A glutamine on a helix of the target, the GpW protein, gave the binding site its most distinctive feature: amid alanines and leucines, it formed hydrogen bonds with the backbone of an antibody loop. The binder was an Fv, numbered here sequentially along each chain. All structures and binding effects were computed, and none was checked by experiment.

Target sequence: MAYTAADLARIQSAIAKGELEVQYADRKVRYRSIAELREAQTEIVRALDRANPRSRVFRLRHGGKGVR

Starting design: VH: QLQLQESGPGLVKPSETLTLTCTVSGGSISGGLNNWVWIRQPPGKGLEWIGHIYLPEYTNYNPSLKSRVTVSVDTSKNQFSLKLNSVAATDTALYYCARAKIGPYGITDVIWGQGTLVTVSS VL: QSALTQPASVSGSPGQSITISCTGTSSYFGGGYSISWYQQHPGKAPELMIYKVSERPSGVSDRFSGSKSGNTASLTISGLQAEDEADYYCSSSLLIGPWVFGGGTKLTVL

A model of the two together, with the target as the first chain:
């Protein structure tokens, strides 16, 4: 699932409110803790940075890291 | 090396609209993951965040100013702009543009323009 | 009246350590918010000294350190030097969301 610029804003809002549920584009995700939310925010930032044309390089995929 | 330069009028009459432009050089405004920021400092006083844009179109504004402020981007000119409506004497300040770099764990770097003084006077 | 409260001024002698406080409400110090410190010399633009509460950007002296306890962040400067005389601002921000600044603290070295 690709993240959008709006998804960063959505998860930022959830973190700020202390809410554990985030509505992404067409998917709702409930997290177990604020720590999981912060981990998801980190992955969203990394995913958005990978989509940047200036920094596109071939990259090996890291199994199991996408959500945590 | 990325550099930012503010431009616009130094004097604006009360009730008019202030428009400032920040020109980005040494890099693309579309490159990387950044907030493009306006901050002001009244003479002898502290810093006040005005607002910023996270490309392509996500803006956030200081609640005290949000009814009067717009931040926009012109990627073809590598510029972003501040529009502040209905200015008053209390809007007299040194205006800075800045680039705040977004990392996985927060804002990790900020590059500032030199600042431009705007005086609101009849 | 700033959203973040700092003392108006602090002072210290060369070689001493000083601490500047920054106190806010839980809405500015809660999860997700990042605390930063900026140094501003007269006539110059501010410069980021500390981000993420305690991280130093490349090029910032390890004499500068940051911490947080509850709703109070602290900037500590050890081994004070004349060039540390400046205004210091704390700020709190979300990653792409709102920013707030403290009112600033004037540090005098003498």
């Amino acid at each position: 699932m690709a993240y959008t610029a709006a998804d960063l804003a959505r998860i930022q809002s959830a973190i700020a409110k202390g809410e554990l549920e985030v509505q992404y584009a067409d998917r709702k995700v409930r997290y177990r803790s604020i720590a999981e939310l912060r981990e998801a925010q980190t992955e969203i930032v990394r995913a958005l940075d990978r989509a940047n044309p200036r920094s596109r390089v071939f990259r090996l995929r890291h199994g199991g890291k996408g959500v945590r | 090396q990325l550099q930012l330069q503010e431009s616009g009028p130094g004097l604006v009459k009360p009730s008019e609209t202030l428009t400032l432009t920040c020109t980005v050089s040494g890099g693309s405004i579309s490159g990387g993951l950044n907030n493009w920021v306006w901050i002001r400092q009244p003479p002898g006083k502290g810093l006040e965040w005005i607002g910023h844009i996270y490309l392509p179109e996500y803006t956030n504004y200081n609640p005290s100013l949000k009814s009067r402020v717009t931040v926009s981007v012109d990627t073809s000119k590598n510029q972003f702009s501040l529009k502040l409506n209905s200015v008053a004497a209390t809007d007299t300040a040194l205006y800075y543009c800045a680039r705040a770099k977004i990392g996985p764990y927060g804002i990790t770097d900020v590059i500032w323009g030199q600042g431009t003084l705007v005086t609101v006077s009849s | 009246q700033s959203a973040l409260t700092q003392p108006a001024s602090v002072s210290g002698s060369p070689g001493q350590s000083i601490t500047i406080s920054c106190t806010g409400t839980s809405s500015y110090f809660g999860g997700g918010y990042s605390i930063s410190w900026y140094q501003q010399h007269p006539g110059k633009a501010p410069e980021l000294m500390i981000y993420k509460v305690s991280e130093r950007p490349s090029g910032v002296s390890d004499r500068f350190s940051g911490s947080k306890s509850g709703n109070t962040a602290s900037l500590t400067i050890s081994g004070l030097q004349a060039e540390d005389e400046a205004d210091y601002y704390c700020s709190s921000s979300l990653l792409i969301g709102p920013w707030v600044f403290g009112g600033g603290t004037k540090l005098t070295v003498l």

That glutamine, Gln12, met VL Leu95 and Ile96 of CDR-L3. In VH, CDR-H2 covered target Ala5, Ala6 and Leu8, CDR-H3 reached Thr42, Val45 and Arg46, and CDR-H1 rested on Leu48. Each round modified the best design so far, the incumbent, and was judged against it.

## Round 1: VH G32D

VH G32D improved predicted binding and was carried forward. The CDR-H1 glycine had only grazed target Asn52, just beyond a helix, whereas aspartate hydrogen-bonded to it through the backbone. The gain may therefore have come from a more restrained loop rather than from the charge.

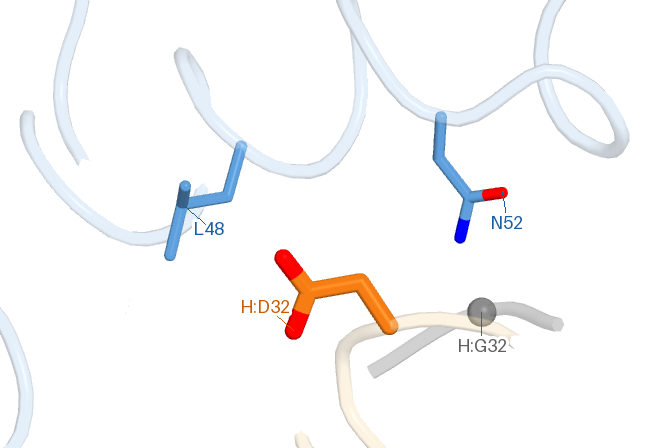
VH G32D near target Leu48 and Asn52, with the old binder overlaid on the new pose (old residue gray, new orange, target blue). Only one of the repeated predictions is pictured each time, with dashes for its possible hydrogen bonds; the text goes by what most predictions agree on, which may be fewer bonds.

## Round 2: VH Y105T, VL G31D and VL L94Q

Combining VH Y105T with VL G31D and L94Q reduced predicted binding. VH Thr105 lost the tyrosine's hydrogen bond to target Arg46 and most of its contact with Thr42. VL Asp31 traded a backbone hydrogen bond to target Arg38 for packing and a salt bridge. VL Gln94 left target Ala16 to bond with and lie against Gln12, which lost its packing with VL Leu95. The new polar contacts apparently did not repay the losses, although no single substitution could be blamed.

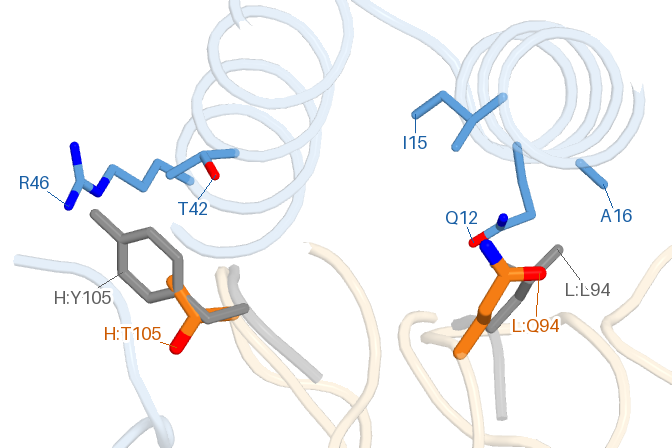
VL L94Q and VH Y105T with target Gln12, Ile15, Ala16, Thr42 and Arg46.

## Round 3: VH Y105R

Predicted binding was essentially unchanged by VH Y105R, and the incumbent stayed. The CDR-H3 tyrosine had leaned on target Thr42 and hydrogen-bonded to Arg46. Arginine instead bonded to Thr42, seemingly an even exchange.

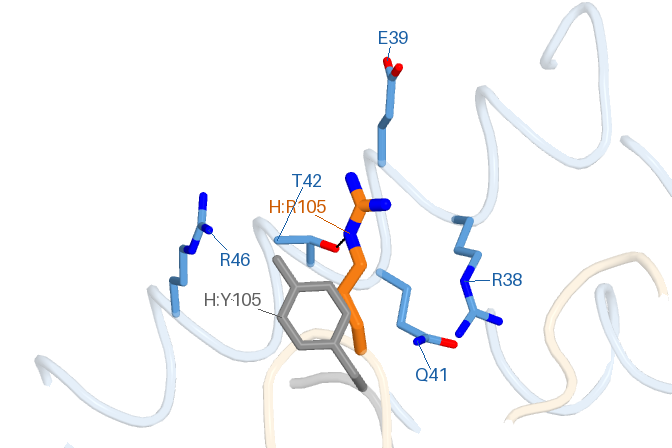
VH Y105R among target Arg38, Glu39, Gln41, Thr42 and Arg46.

## Round 4: VH G31S

VH G31S had a neutral predicted effect and was not adopted. Glycine had made no lasting contact with the target, and serine merely brushed Asn52, adding little to the interface.

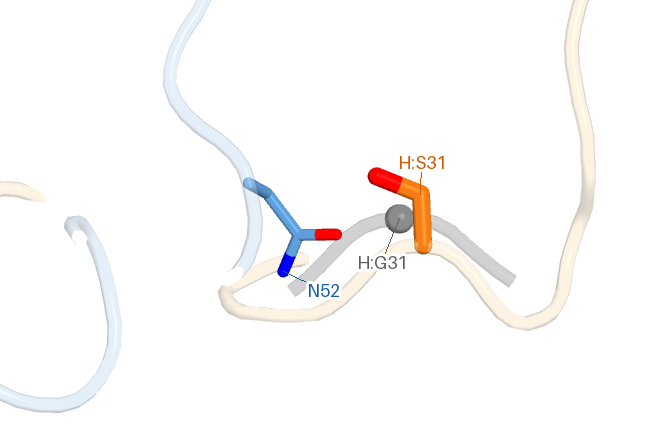
VH G31S beside target Asn52.

## Round 5: VH Y105N

With VH Y105N, predicted binding remained about level, leaving the incumbent in place. Asparagine kept none of the tyrosine's contacts with target Thr42 and Arg46, and VH Pro104 lost its backbone bond to target Gln41 and its packing against Thr42. The contacts did not explain why these losses cost so little.

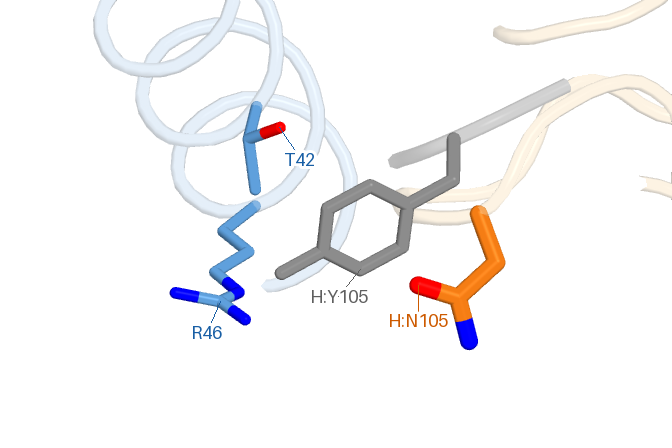
VH Y105N with target Thr42 and Arg46.

## Round 6: VL L95T

The predicted effect of VL L95T was negative. Leucine had lain against target Gln12 and Gln41 while its backbone bonded to Gln12, but the variant could not be placed reliably. Threonine, shorter and partly polar, probably could not span the same surface.

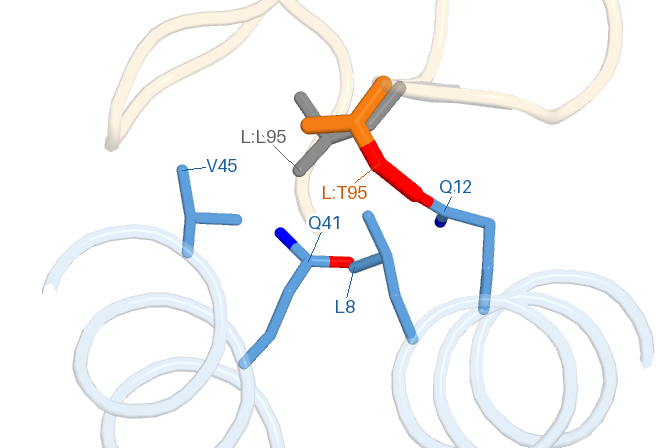
VL L95T among target Leu8, Gln12, Gln41 and Val45.

## Round 7: VH P104V

VH P104V sharply reduced predicted binding. Proline had covered target Thr42 and Val45 and made a backbone hydrogen bond to Gln41; with valine, the binding geometry was uncertain. Since both residues are small and nonpolar, the loss suggested that the proline ring mattered for shaping CDR-H3.

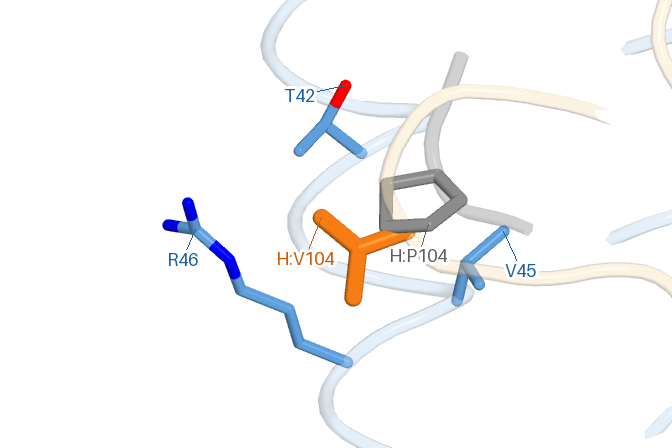
VH P104V near target Thr42, Val45 and Arg46.

## Round 8: VH G103V

Predicted binding was reduced by VH G103V. Glycine had made only glancing contact with target Val45, and the variant gave no dependable model of the complex. A branched side chain may have crowded the helix or opposed a backbone turn that glycine adopts easily.

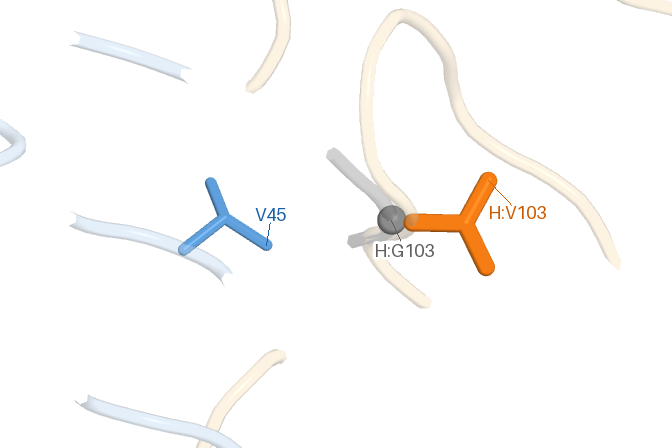
VH G103V beside target Val45.

## Round 9: VL L95Q

VL L95Q had a strongly negative predicted effect. The leucine's contacts with target Gln12 and Gln41 gave way to an unresolved binding mode. Glutamine has the length that threonine lacked, so this position appeared to require leucine's nonpolar character or shape as well as its reach.

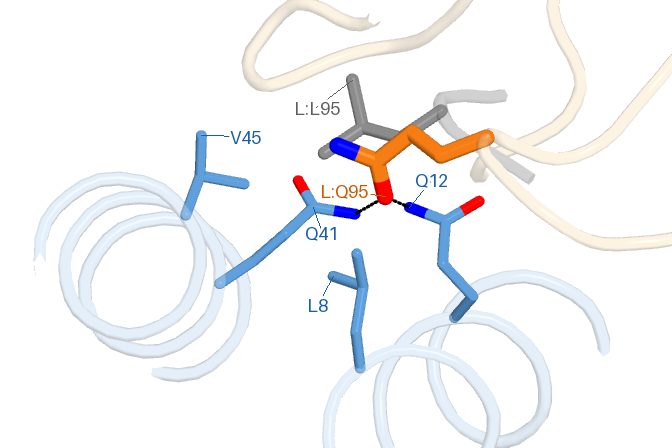
VL L95Q with target Leu8, Gln12, Gln41 and Val45.

## Round 10: VH S28R, D32N and Y54W

Together, VH S28R, D32N and Y54W greatly reduced predicted binding. In the incumbent VH, Ser28 had skimmed target Arg54, Asp32 had bonded to target Asn52, and Tyr54 had rested on target Ala5 and Leu8. No trustworthy arrangement emerged for the variant. Tryptophan may have been too bulky against the helix, but its effect could not be separated from the others.

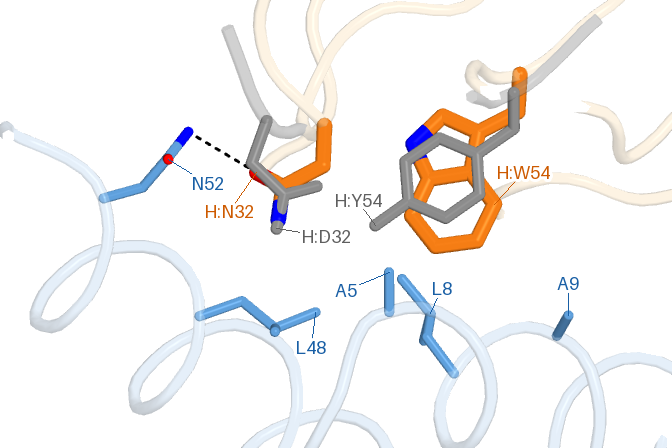
VH Y54W and D32N with target Ala5, Leu8, Ala9, Leu48 and Asn52.

## Round 11: VH D32L, VH Y105R and VL G32W

Together, VH D32L, VH Y105R and VL G32W improved predicted binding, and all three entered the incumbent. VH Leu32 kept the backbone bond to target Asn52 and added packing against Leu48, Ala51 and Asn52. Where VL Gly32 had scarcely reached target Ile15 and Arg38, tryptophan covered both, along with Ile34 and Leu37. VH Arg105 held no persistent contact, giving up those of the tyrosine, while VH Tyr54 gained contact with target Ala9 and a hydrogen bond to the Ala5 backbone. Burial of nonpolar surface at both ends of the site was a plausible cause, though the credit belonged to the set.

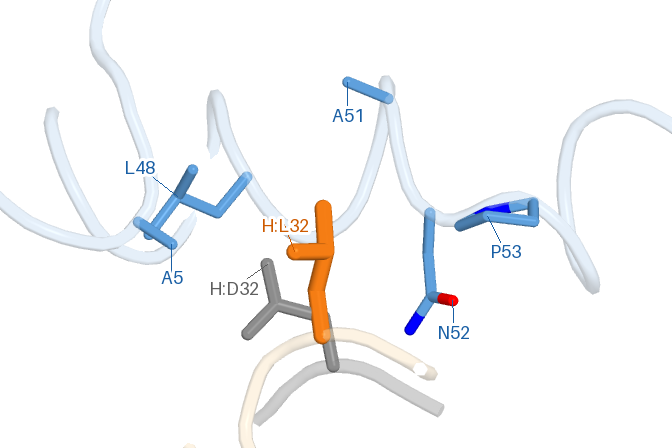
VH D32L among target Ala5, Leu48, Ala51, Asn52 and Pro53.

## Round 12: VH Y54D

The predicted effect of VH Y54D was large and negative. Tyrosine had spread over target Ala5, Leu8 and Ala9 and bonded to the Ala5 backbone, whereas the variant found no convincing placement. Aspartate presumably left this nonpolar patch uncovered and brought a charge that would be costly to bury.

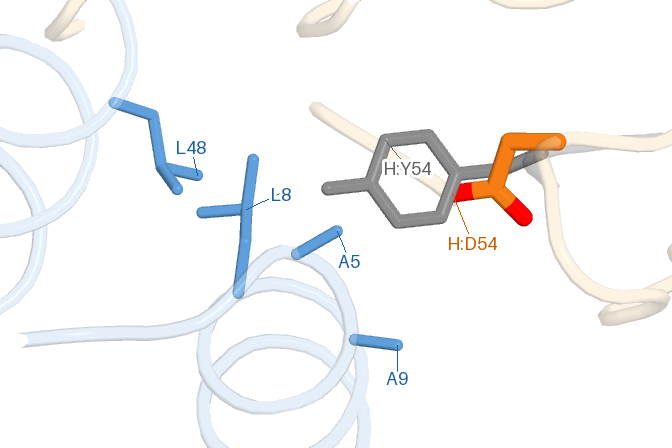
VH Y54D, overlaid on the earlier design's pose, with target Ala5, Leu8, Ala9 and Leu48.

## Round 13: VH Y58W

VH Y58W left predicted binding much the same, so tyrosine was retained. Both rings lay against target Ala6 and Ala9, suggesting that these small side chains offered a larger aromatic little more to cover.

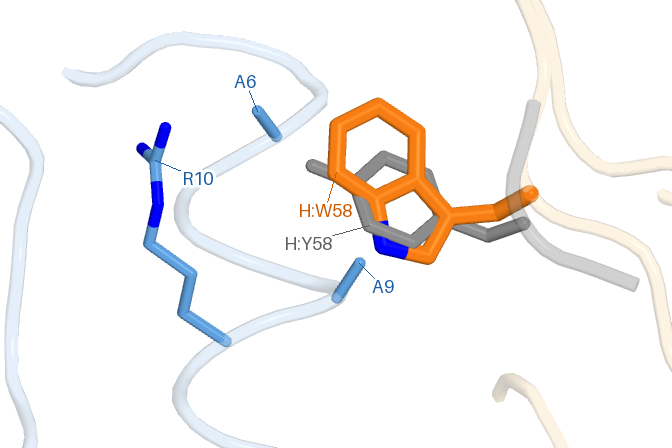
VH Y58W near target Ala6, Ala9 and Arg10.

## Round 14: VH Y58N, VH I102K and VL L95Q

Predicted binding was severely reduced by VH Y58N and I102K combined with VL L95Q. The original residues had contacted target Ala6 and Ala9, Leu8, and Gln12 and Gln41, respectively, and their polar replacements left the complex poorly defined. VL L95Q had been very damaging alone in round 9, so the cost of the VH substitutions remained unknown.

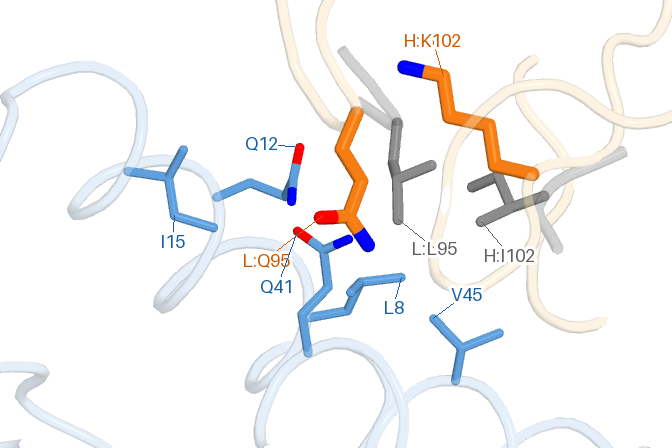
VL L95Q and VH I102K, overlaid on the earlier design's pose, with target Leu8, Gln12, Ile15, Gln41 and Val45.

## Round 15: VH L32G

VH L32G greatly reduced predicted binding. Glycine preserved the backbone bond to target Asn52 but lost the packing against Leu48, Ala51 and Asn52, and VH Tyr54 lost the contacts it had gained in round 11. This single substitution showed that the leucine mattered in its own right, probably by covering the helix end and helping to seat CDR-H2.

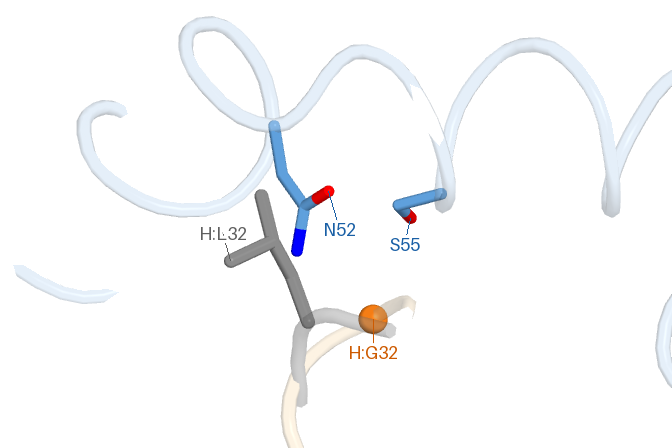
VH L32G near target Asn52 and Ser55, with the old binder overlaid on the new pose.

## Round 16: VH G31S

Made in the newer incumbent, VH G31S had a positive predicted effect and was kept. Serine, like the glycine it replaced, only grazed target Asn52, although VL Trp32 gained contact with target Gln41. The local contacts did not explain the improvement. Its contrast with the neutral round 4 suggested a dependence on the substitutions acquired in between.

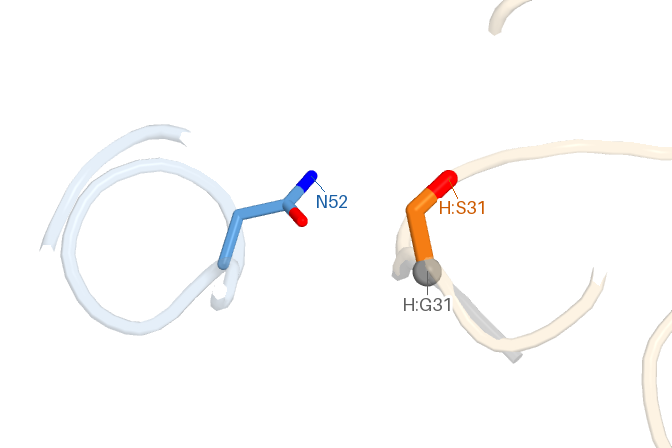
VH G31S next to target Asn52.

## Round 17: VH Y54V

VH Y54V reduced predicted binding. Valine still touched target Ala5 but lost the hydrogen bond and the contacts with Leu8 and Ala9. VH Leu32 also parted from target Leu48, and VH Pro104 from Gln41 and Thr42. New contacts (a bond from VH Ser31 to target Asn52, and packing of VL Leu94 and Leu95 against target Gln12 and Leu8, respectively) did not compensate. Nonpolar character alone thus seemed insufficient without tyrosine's reach and hydroxyl.

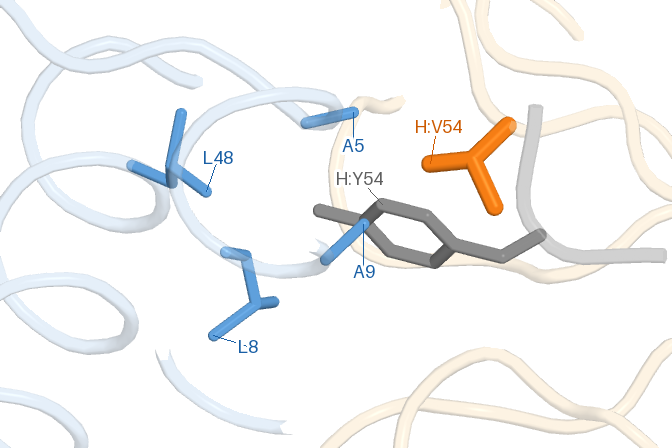
VH Y54V with target Ala5, Leu8, Ala9 and Leu48.

## Round 18: VH L32G, VL G31E and VL L95F

VH L32G with VL G31E and L95F had a strongly negative predicted effect. The replaced residues had engaged the target at Leu48, Ala51 and Asn52, at Arg38, and at Gln12 and Gln41, respectively; the variant's contacts were too uncertain to interpret. Given round 15, losing VH Leu32 could have sufficed, which left the VL substitutions unjudged.

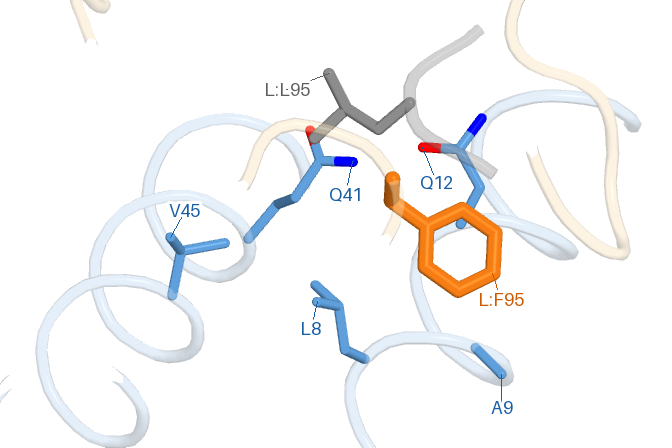
VL L95F among target Leu8, Ala9, Gln12, Gln41 and Val45.

## The best design and the preferences of the site

The best design was that of round 16, which differed from the start by VH G31S, G32L and Y105R and VL G32W. Its predicted binding was greatly improved over the start, and its interface was modeled with moderate confidence.

Final design: VH: QLQLQESGPGLVKPSETLTLTCTVSGGSISSLLNNWVWIRQPPGKGLEWIGHIYLPEYTNYNPSLKSRVTVSVDTSKNQFSLKLNSVAATDTALYYCARAKIGPRGITDVIWGQGTLVTVSS VL: QSALTQPASVSGSPGQSITISCTGTSSYFGGWYSISWYQQHPGKAPELMIYKVSERPSGVSDRFSGSKSGNTASLTISGLQAEDEADYYCSSSLLIGPWVFGGGTKLTVL

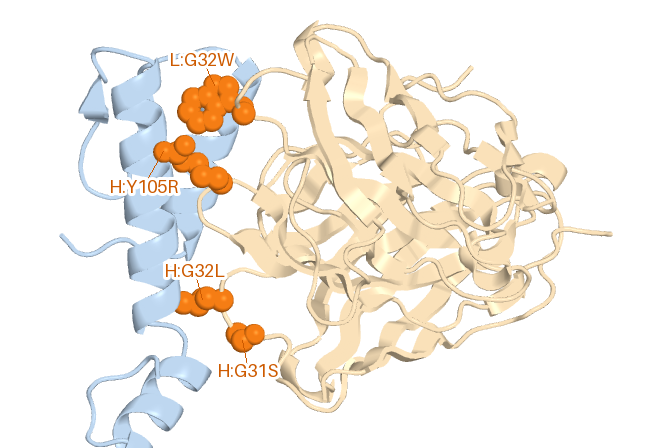
The final complex, with the target pale blue, the binder pale orange and the side chains that differ from the start as orange spheres.

At the center of the site, the predictions favored leucine at VL 95 against target Gln12 and Gln41, with the CDR-L3 backbone bonded to Gln12. They also favored tyrosine at VH 54 over target Ala5, Leu8 and Ala9, and glycine and proline at VH 103 and 104 beside target Thr42 and Val45. At the ends, they preferred leucine at VH 32 against target Leu48, Ala51 and Asn52, preceded in this background by serine. Tryptophan at VL 32 covered the target patch around Ile15, Ile34 and Leu37, although it was never tested alone.

Other positions were more permissive. VH 58 accepted tyrosine or tryptophan, and VH 105 accepted tyrosine, asparagine or arginine. In the final model, that arginine formed a salt bridge with target Glu39 and a hydrogen bond to Thr42, but lay close to the like charge of Arg38. The predictions disfavored polar residues at VL 95, aspartate or valine at VH 54, valine at VH 103 or 104, and glycine at VH 32. Overall, they favored well-fitted, largely nonpolar side chains on loops that kept their backbone hydrogen bonds to the target.